Mutations in a minibinder against a DNA polymerase

The target is a DNA-directed DNA polymerase, or possibly one domain of it: MNPRNYKAVDWQTRYNELANNTENKLLKHFYAGAYNQDKAAVEDVPFVAMDFETTGLNSQDDDIVSVGLVPFNLRRIYCKHSRHWVVQPRRNLHEESILIHGITHSEVDDAPDFNRIIEPLLEALSGKVVVVHYAAIERHFLNNALLLRLKEGIEFALVDTMELEKRALKARQGVLGRLFNTKLGSLRLTDCRERYSLPPYNNHNALTDALATAELLQAQLSHHYRVDTPISELWV

The starting binder: MELESLKKMVDDLVDEYPDEESDELKKIIISIIAARLTFILKKFPNSKDVLEYYKEKLEKVGLKMYIKDGKVKVEKIKN

Structure prediction before any mutation:
């Protein structure tokens, strides 16, 4: 028995269920407005790239410190509509890792709790397909942050640029490469971007990494997919 | 990546430079413009016309550029 081990979600059906069954009014509104046109061609899909900076990699023990959002589509990145929030972590009053993200102690001390950004965050995600590099991290951190504050978690469709790059590398590897156990290349965001000759960015923060993820998706789709590919082939 | 594609990336970002005052967003976008132009400078070192074009384009949105230590720097123009 592995009913918890679900592989694919029909997001059109799931969003309709969530819109009907969710109790929290902010989440219910988010689901009602969610992008659920599963047969839409990727060239017509509105995306939003998202990145979190966190106090660590454990979604149970670590907290979100900043959020970057960059709306885009296959033709344009809307940097002027980007959003960036710094929030005060709850569990890491004694944590030194804040300096690693380029965020000062005074910025964190002055920052609001995550609860204060939930409504504008959900508004910024609404009606767009969320794009991340490594879906497991962003999905779990956001779900846990909302569970703690709203008593309900969030489910949402993602396009994962790490997963798409893994597919591209496996396709390039071929049958003989798999038989000889040839290693796949790195799946780190910087290394994926280098394979498409995208400029390196040196100042890694949530907004810069969200923009870098948006550019990576544009490159991946241009190189490996038809513009009329249904979004349902890409989201997880 | 070809020079024209890299130019488009810079053009699009300059065209998206925000009108409304958000000091944090402006600093991030300036940093990215500088990084993209530095990448062009390093990959196409004989492209003086490209750098002159971006010097003029950036001035139209209130930004100035210069080269220091092999890197492109971009700053807000003071009145």

All structures and binding changes described here are computed predictions, not laboratory measurements.

Problem. What does D15W, in the binder's first helix, do to binding?

Solution. It is predicted to weaken binding greatly. Binder Asp15 only grazes target Lys80, and the mutant cannot be placed reliably on the target. Losing a negative charge near that lysine may matter, but so light a contact does not explain the drop.

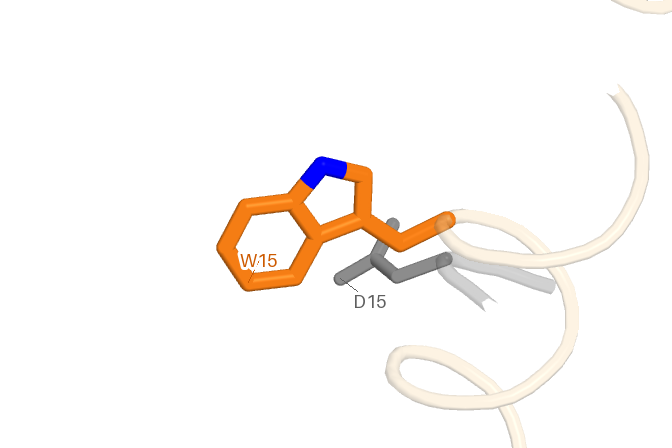
D15W, with the old side chain gray and the new one orange; target residues, blue in other close-ups, are too distant to be drawn. These views use one predicted model apiece and draw its polar contacts as dashes; a bond that most other predictions lack is treated as absent in the text.

Problem. How does P18A, further along that helix, compare with the starting design?

Solution. Predicted binding is much weaker, with no dependable binding position. Binder Pro18 merely brushes target Lys80, so any role it has may lie in shaping the backbone near the helix end.

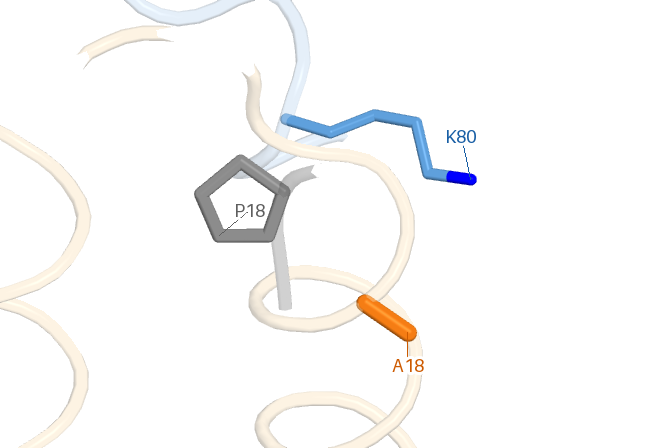
P18A laid onto the earlier design's pose, with target Lys80.

Problem. What happens with F39Y and K43N in the second helix?

Solution. The pair is predicted to weaken binding, and the mutant's placement is uncertain. Binder Phe39 rests against target Pro199 and Pro200, a typical ring-on-proline contact, while binder Lys43 hardly reaches target Ser197. Either the added hydroxyl or the lost lysine could be responsible.

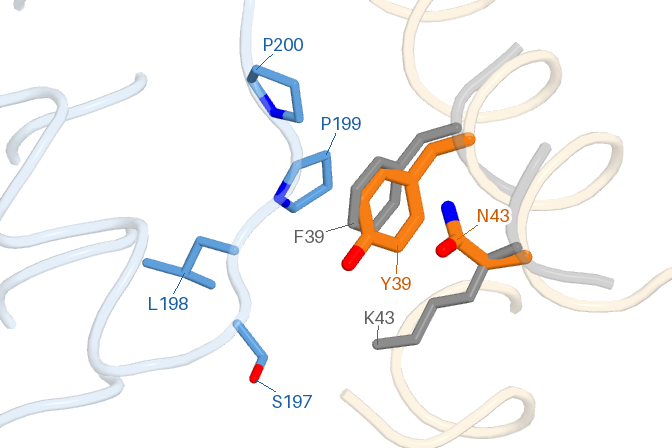
F39Y and K43N with target Ser197, Leu198, Pro199 and Pro200.

Problem. M9W and E16F put two aromatic residues in the first helix. What follows?

Solution. Binding is predicted to weaken sharply, and no reliable complex emerges. Binder Met9 lies against target Leu198, Pro199 and Glu215. Binder Glu16 forms a salt bridge with target Arg76 and hydrogen bonds to the backbone of Cys79 and Lys80 in the same loop. Phenylalanine can make none of these bonds, though the bulky tryptophan may also contribute.

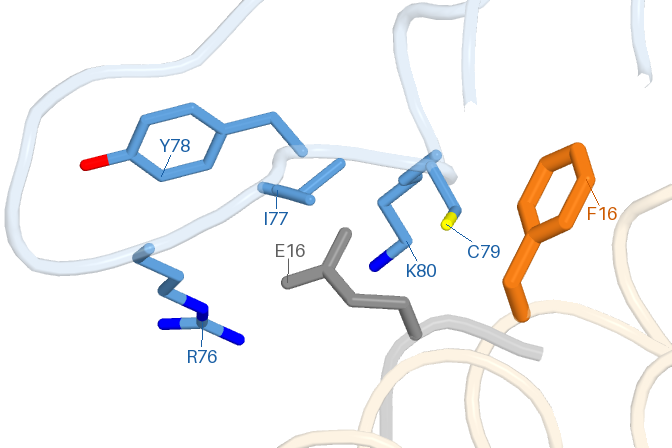
E16F with target residues Arg76 to Lys80.

Problem. What if E16N and E24D shorten one side chain in each helix?

Solution. This is predicted to weaken binding greatly, leaving the binder's position unresolved. Asparagine lacks the charge that pairs binder Glu16 with target Arg76, and aspartate may fall short of target His84, to which binder Glu24 hydrogen bonds. The two effects cannot be separated.

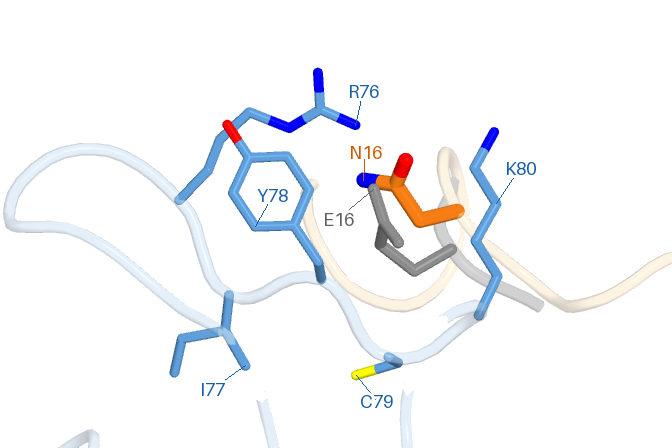
E16N with target residues Arg76 to Lys80.

Problem. How does the binder fare with M1W at its terminus and M9R in the first helix?

Solution. The mutant is predicted to bind more weakly and has no trustworthy placement. Both methionines touch target Leu198, and the backbone of binder Met1 hydrogen bonds to target Ser197. A large ring or a charge may fit this partly nonpolar patch less well than flexible methionine.

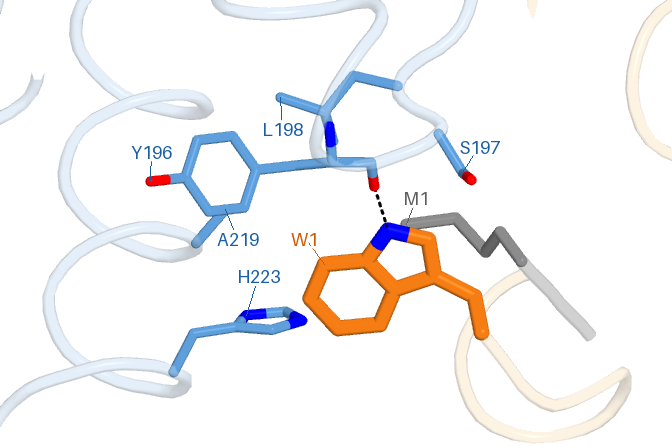
M1W with target Tyr196, Ser197, Leu198, Ala219 and His223.

Problem. Still working from the starting design, what does A35Q in the second helix do?

Solution. It is predicted to strengthen binding greatly. Binder Ala35 simply touches target Tyr201, whereas Gln35 hydrogen bonds to both the backbone and side chain of target Asn202. A long amide appears to suit this polar loop, even though the binder loses some contacts with Tyr201. A35Q is carried forward.

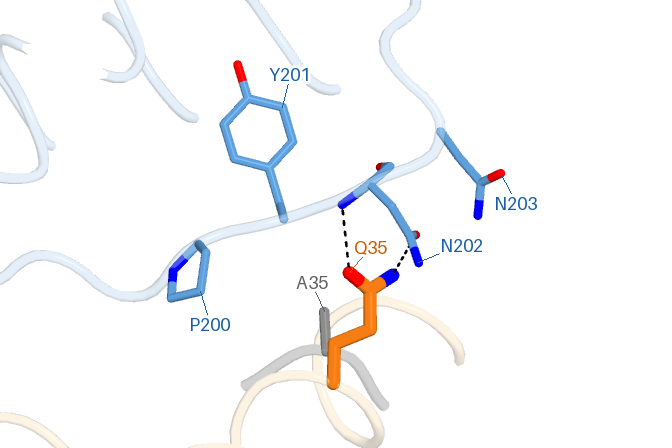
A35Q with target Pro200, Tyr201, Asn202 and Asn203.

Problem. What comes of adding L25I, in the second helix, to the best design so far?

Solution. Predicted binding weakens greatly. Binder Leu25 leans on target Lys80 in this design, and the mutant yields no reliable complex. Isoleucine branches closer to the backbone and may fit poorly in this particular setting, but the contacts do not settle the cause.

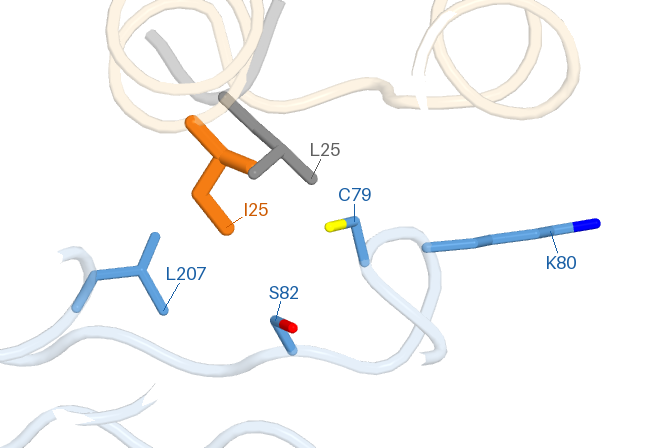
L25I with target Cys79, Lys80, Ser82 and Leu207.

Problem. What is the effect of L13V with E16Q, both in the first helix?

Solution. Together they are predicted to weaken binding substantially. Binder position 13 has only marginal contact before and after. Binder Gln16 still hydrogen bonds to the target loop's backbone but loses the salt bridge to Arg76. This suggests that the charge matters, although the valine may share the blame.

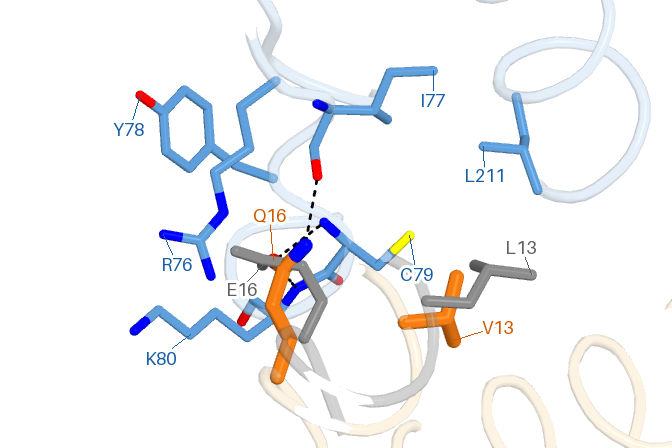
E16Q and L13V with target Arg76 to Lys80 and Leu211.

Problem. How do L6Y and E16D, in that same helix, affect binding?

Solution. They are predicted to strengthen it. Binder Tyr6 keeps leucine's contact with target Pro199 and adds a hydrogen bond to the backbone of target Ser197. Binder Asp16 retains the salt bridge and both backbone bonds. The shorter acid may draw the helix closer, since binder Asp12 now pairs with target Arg76 and binder Lys8 bonds to the backbone of target Arg75. Neither mutation can be credited alone, and both are kept.

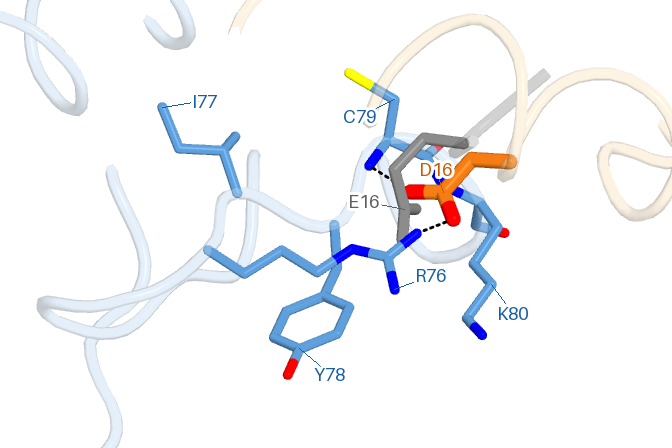
E16D with target residues Arg76 to Lys80.

Problem. What does D19N, at the end of the first helix, do?

Solution. It is predicted to weaken binding. Binder Asp19 and Asn19 both lie against target Lys80, so the contacts show no difference. Lost attraction to the positive lysine is a plausible cause.

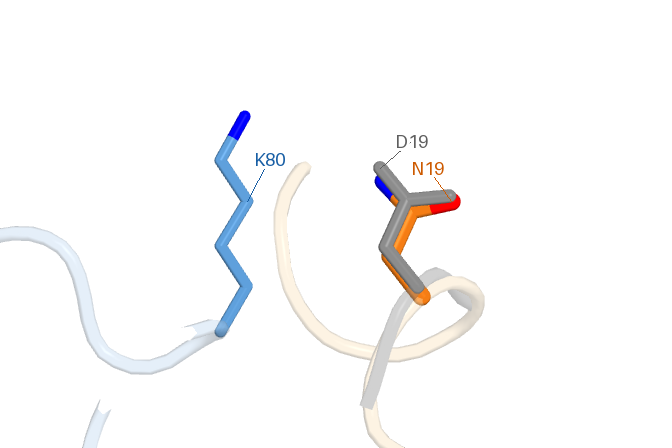
D19N with target Lys80.

Problem. What results from D16H in the first helix and F39Y in the second?

Solution. Binding is predicted to weaken greatly, with no dependable placement. Histidine lacks the negative charge that binder Asp16 offers target Arg76. The tyrosine, replacing the ring against target Pro199 and Pro200, may add to the loss.

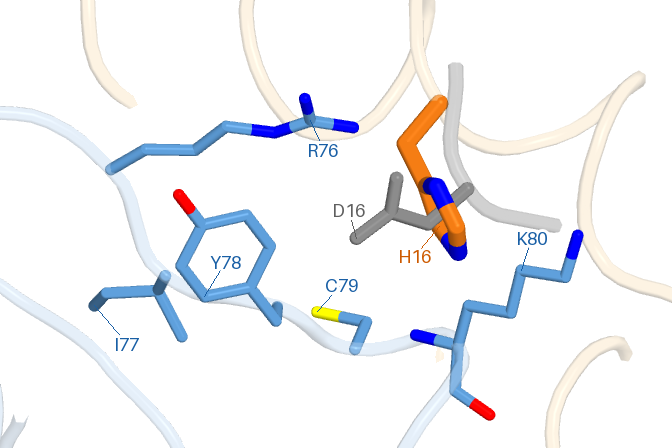
D16H with target residues Arg76 to Lys80.

Problem. How does the design respond to R36S in the second helix?

Solution. Predicted binding is about the same, and the mutation is not kept. Binder Arg36 forms a salt bridge with target Glu215 but also sits near positive target Arg193. Serine gives up both the attraction and the repulsion and hydrogen bonds to target Tyr201, so the changes may cancel.

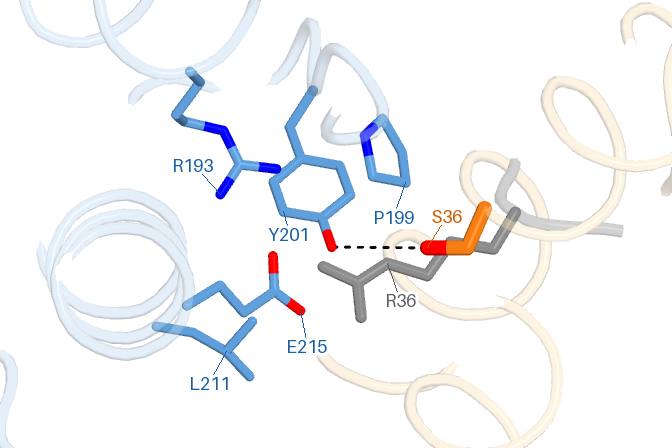
R36S with target Arg193, Pro199, Tyr201, Leu211 and Glu215.

Problem. What if D16E restores the original acid while F39Y changes the second helix?

Solution. The combination is predicted to weaken binding sharply. Binder Tyr39 still touches both target prolines. Binder Glu16 keeps its salt bridge but lacks the bond to the backbone of target Cys79, and binder Asp12 loses target Arg76. The longer acid may displace the helix, though a cost from tyrosine cannot be excluded.

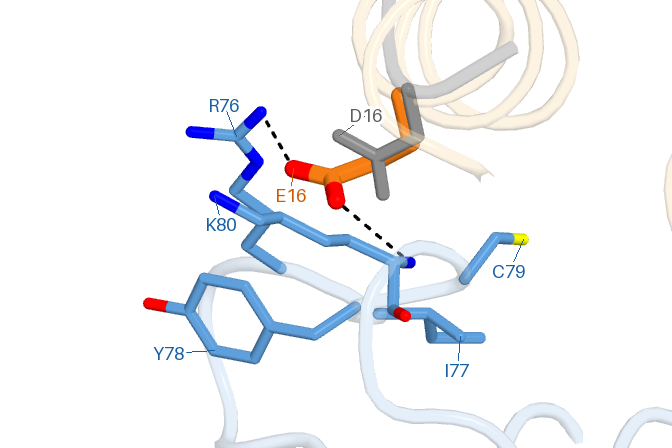
D16E with target residues Arg76 to Lys80.

Problem. What happens when E20I, in the loop between the helices, is combined with L25I?

Solution. The pair is predicted to strengthen binding and is carried forward. Binder Ile20 settles against target Cys79 and Lys80, which glutamate only skimmed. Binder Leu25 by now touches target Leu207, and Ile25 extends that contact to target Arg83 and His84. Broader packing probably helps. Since L25I alone fared badly earlier, its effect seems to depend on Ile20 or on the mutations kept in between.

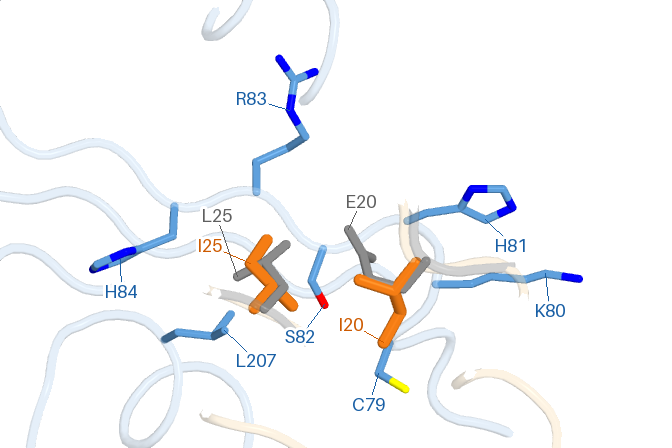
L25I and E20I with target Cys79 to His84 and Leu207.

Problem. What does D12S in the first helix do to the best design so far?

Solution. It leaves predicted binding essentially unchanged and is not adopted. Binder Ser12 loses the salt bridge to target Arg76 and only grazes target Ile77. That bridge appears dispensable, perhaps because binder Asp16 still pairs with the arginine.

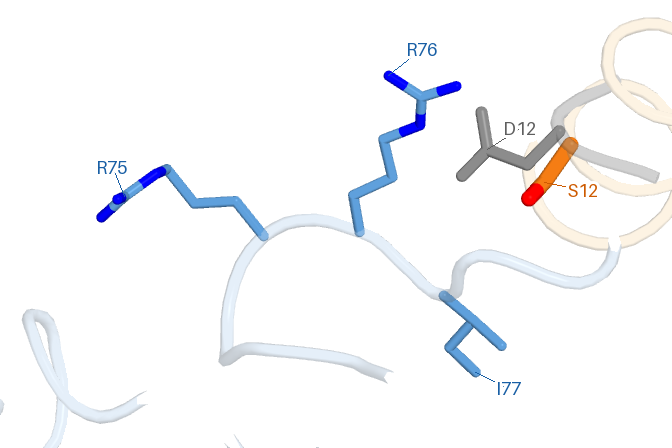
D12S with target Arg75, Arg76 and Ile77.

Problem. How do K26R and I32L in the second helix fare?

Solution. No appreciable change in binding is predicted, and neither is kept. Binder position 26 has no consistent target contact with either side chain. Binder Ile32 touches target Thr208 and Leu211, while Leu32 touches only Thr208, an apparently tolerable difference.

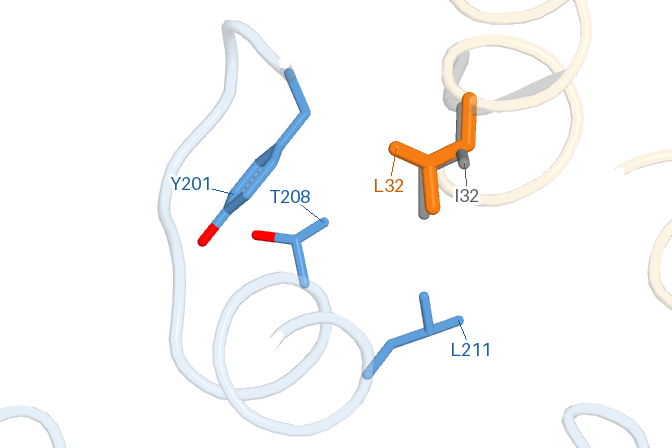
I32L with target Tyr201, Thr208 and Leu211.

Problem. What is the effect of R36P in the second helix?

Solution. Predicted binding holds about level, although proline often disrupts helices. Binder Pro36 touches target Pro199, giving up the salt bridge to target Glu215 and the like-charge encounter with target Arg193. Binder Gln35 trades its hydrogen bonds for contact with target Tyr201. Gains and losses may again balance, and the mutation is not kept.

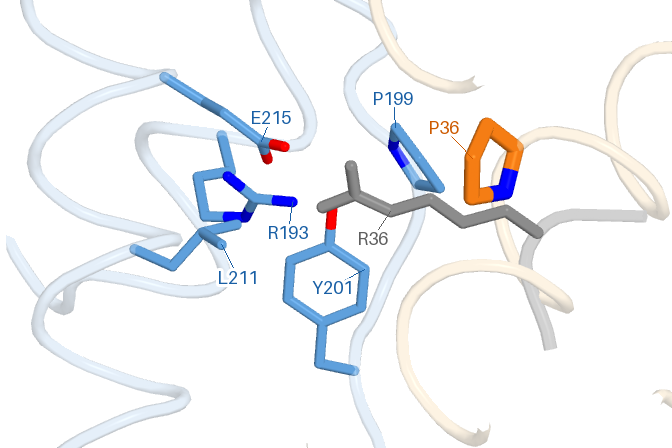
R36P with target Arg193, Pro199, Tyr201, Leu211 and Glu215.

The best design overall carries L6Y, E16D, E20I, L25I and A35Q. It has a confidently modelled interface and is predicted to bind much more strongly than the start.

Its sequence: MELESYKKMVDDLVDDYPDIESDEIKKIIISIIAQRLTFILKKFPNSKDVLEYYKEKLEKVGLKMYIKDGKVKVEKIKN

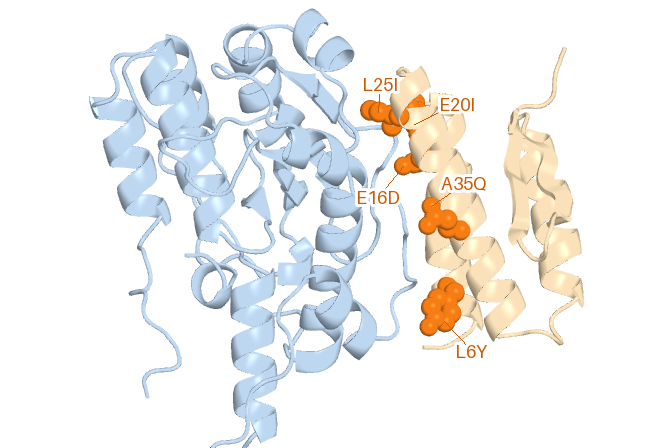
The final complex, with the target pale blue, the binder pale orange and side chains that differ from the start as orange spheres.

The predictions favor a binder that engages two target loops. At the loop from Arg75 to Lys80, they favor an acid at binder position 16, aspartate in the best design, which pairs with target Arg76 and accepts backbone hydrogen bonds. They also favor an acid at position 19, beside target Lys80, and isoleucines together at 20 and 25 for packing.

At the target loop from Ser197 to Asn203, the clearest single gain comes from glutamine at binder position 35, whose amide reaches the asparagines. Binder Tyr6, Met9 and Phe39 cover the nonpolar stretch around target Pro199. Binder positions 12, 26, 32 and 36 tolerate the substitutions tried.

The predictions argue against D15W, P18A, D19N and, in the setting tested, L25I alone. They also disfavor every mutant with an uncharged residue at 16, tyrosine at 39 or a replacement for Met9, although each of those changes comes paired with another.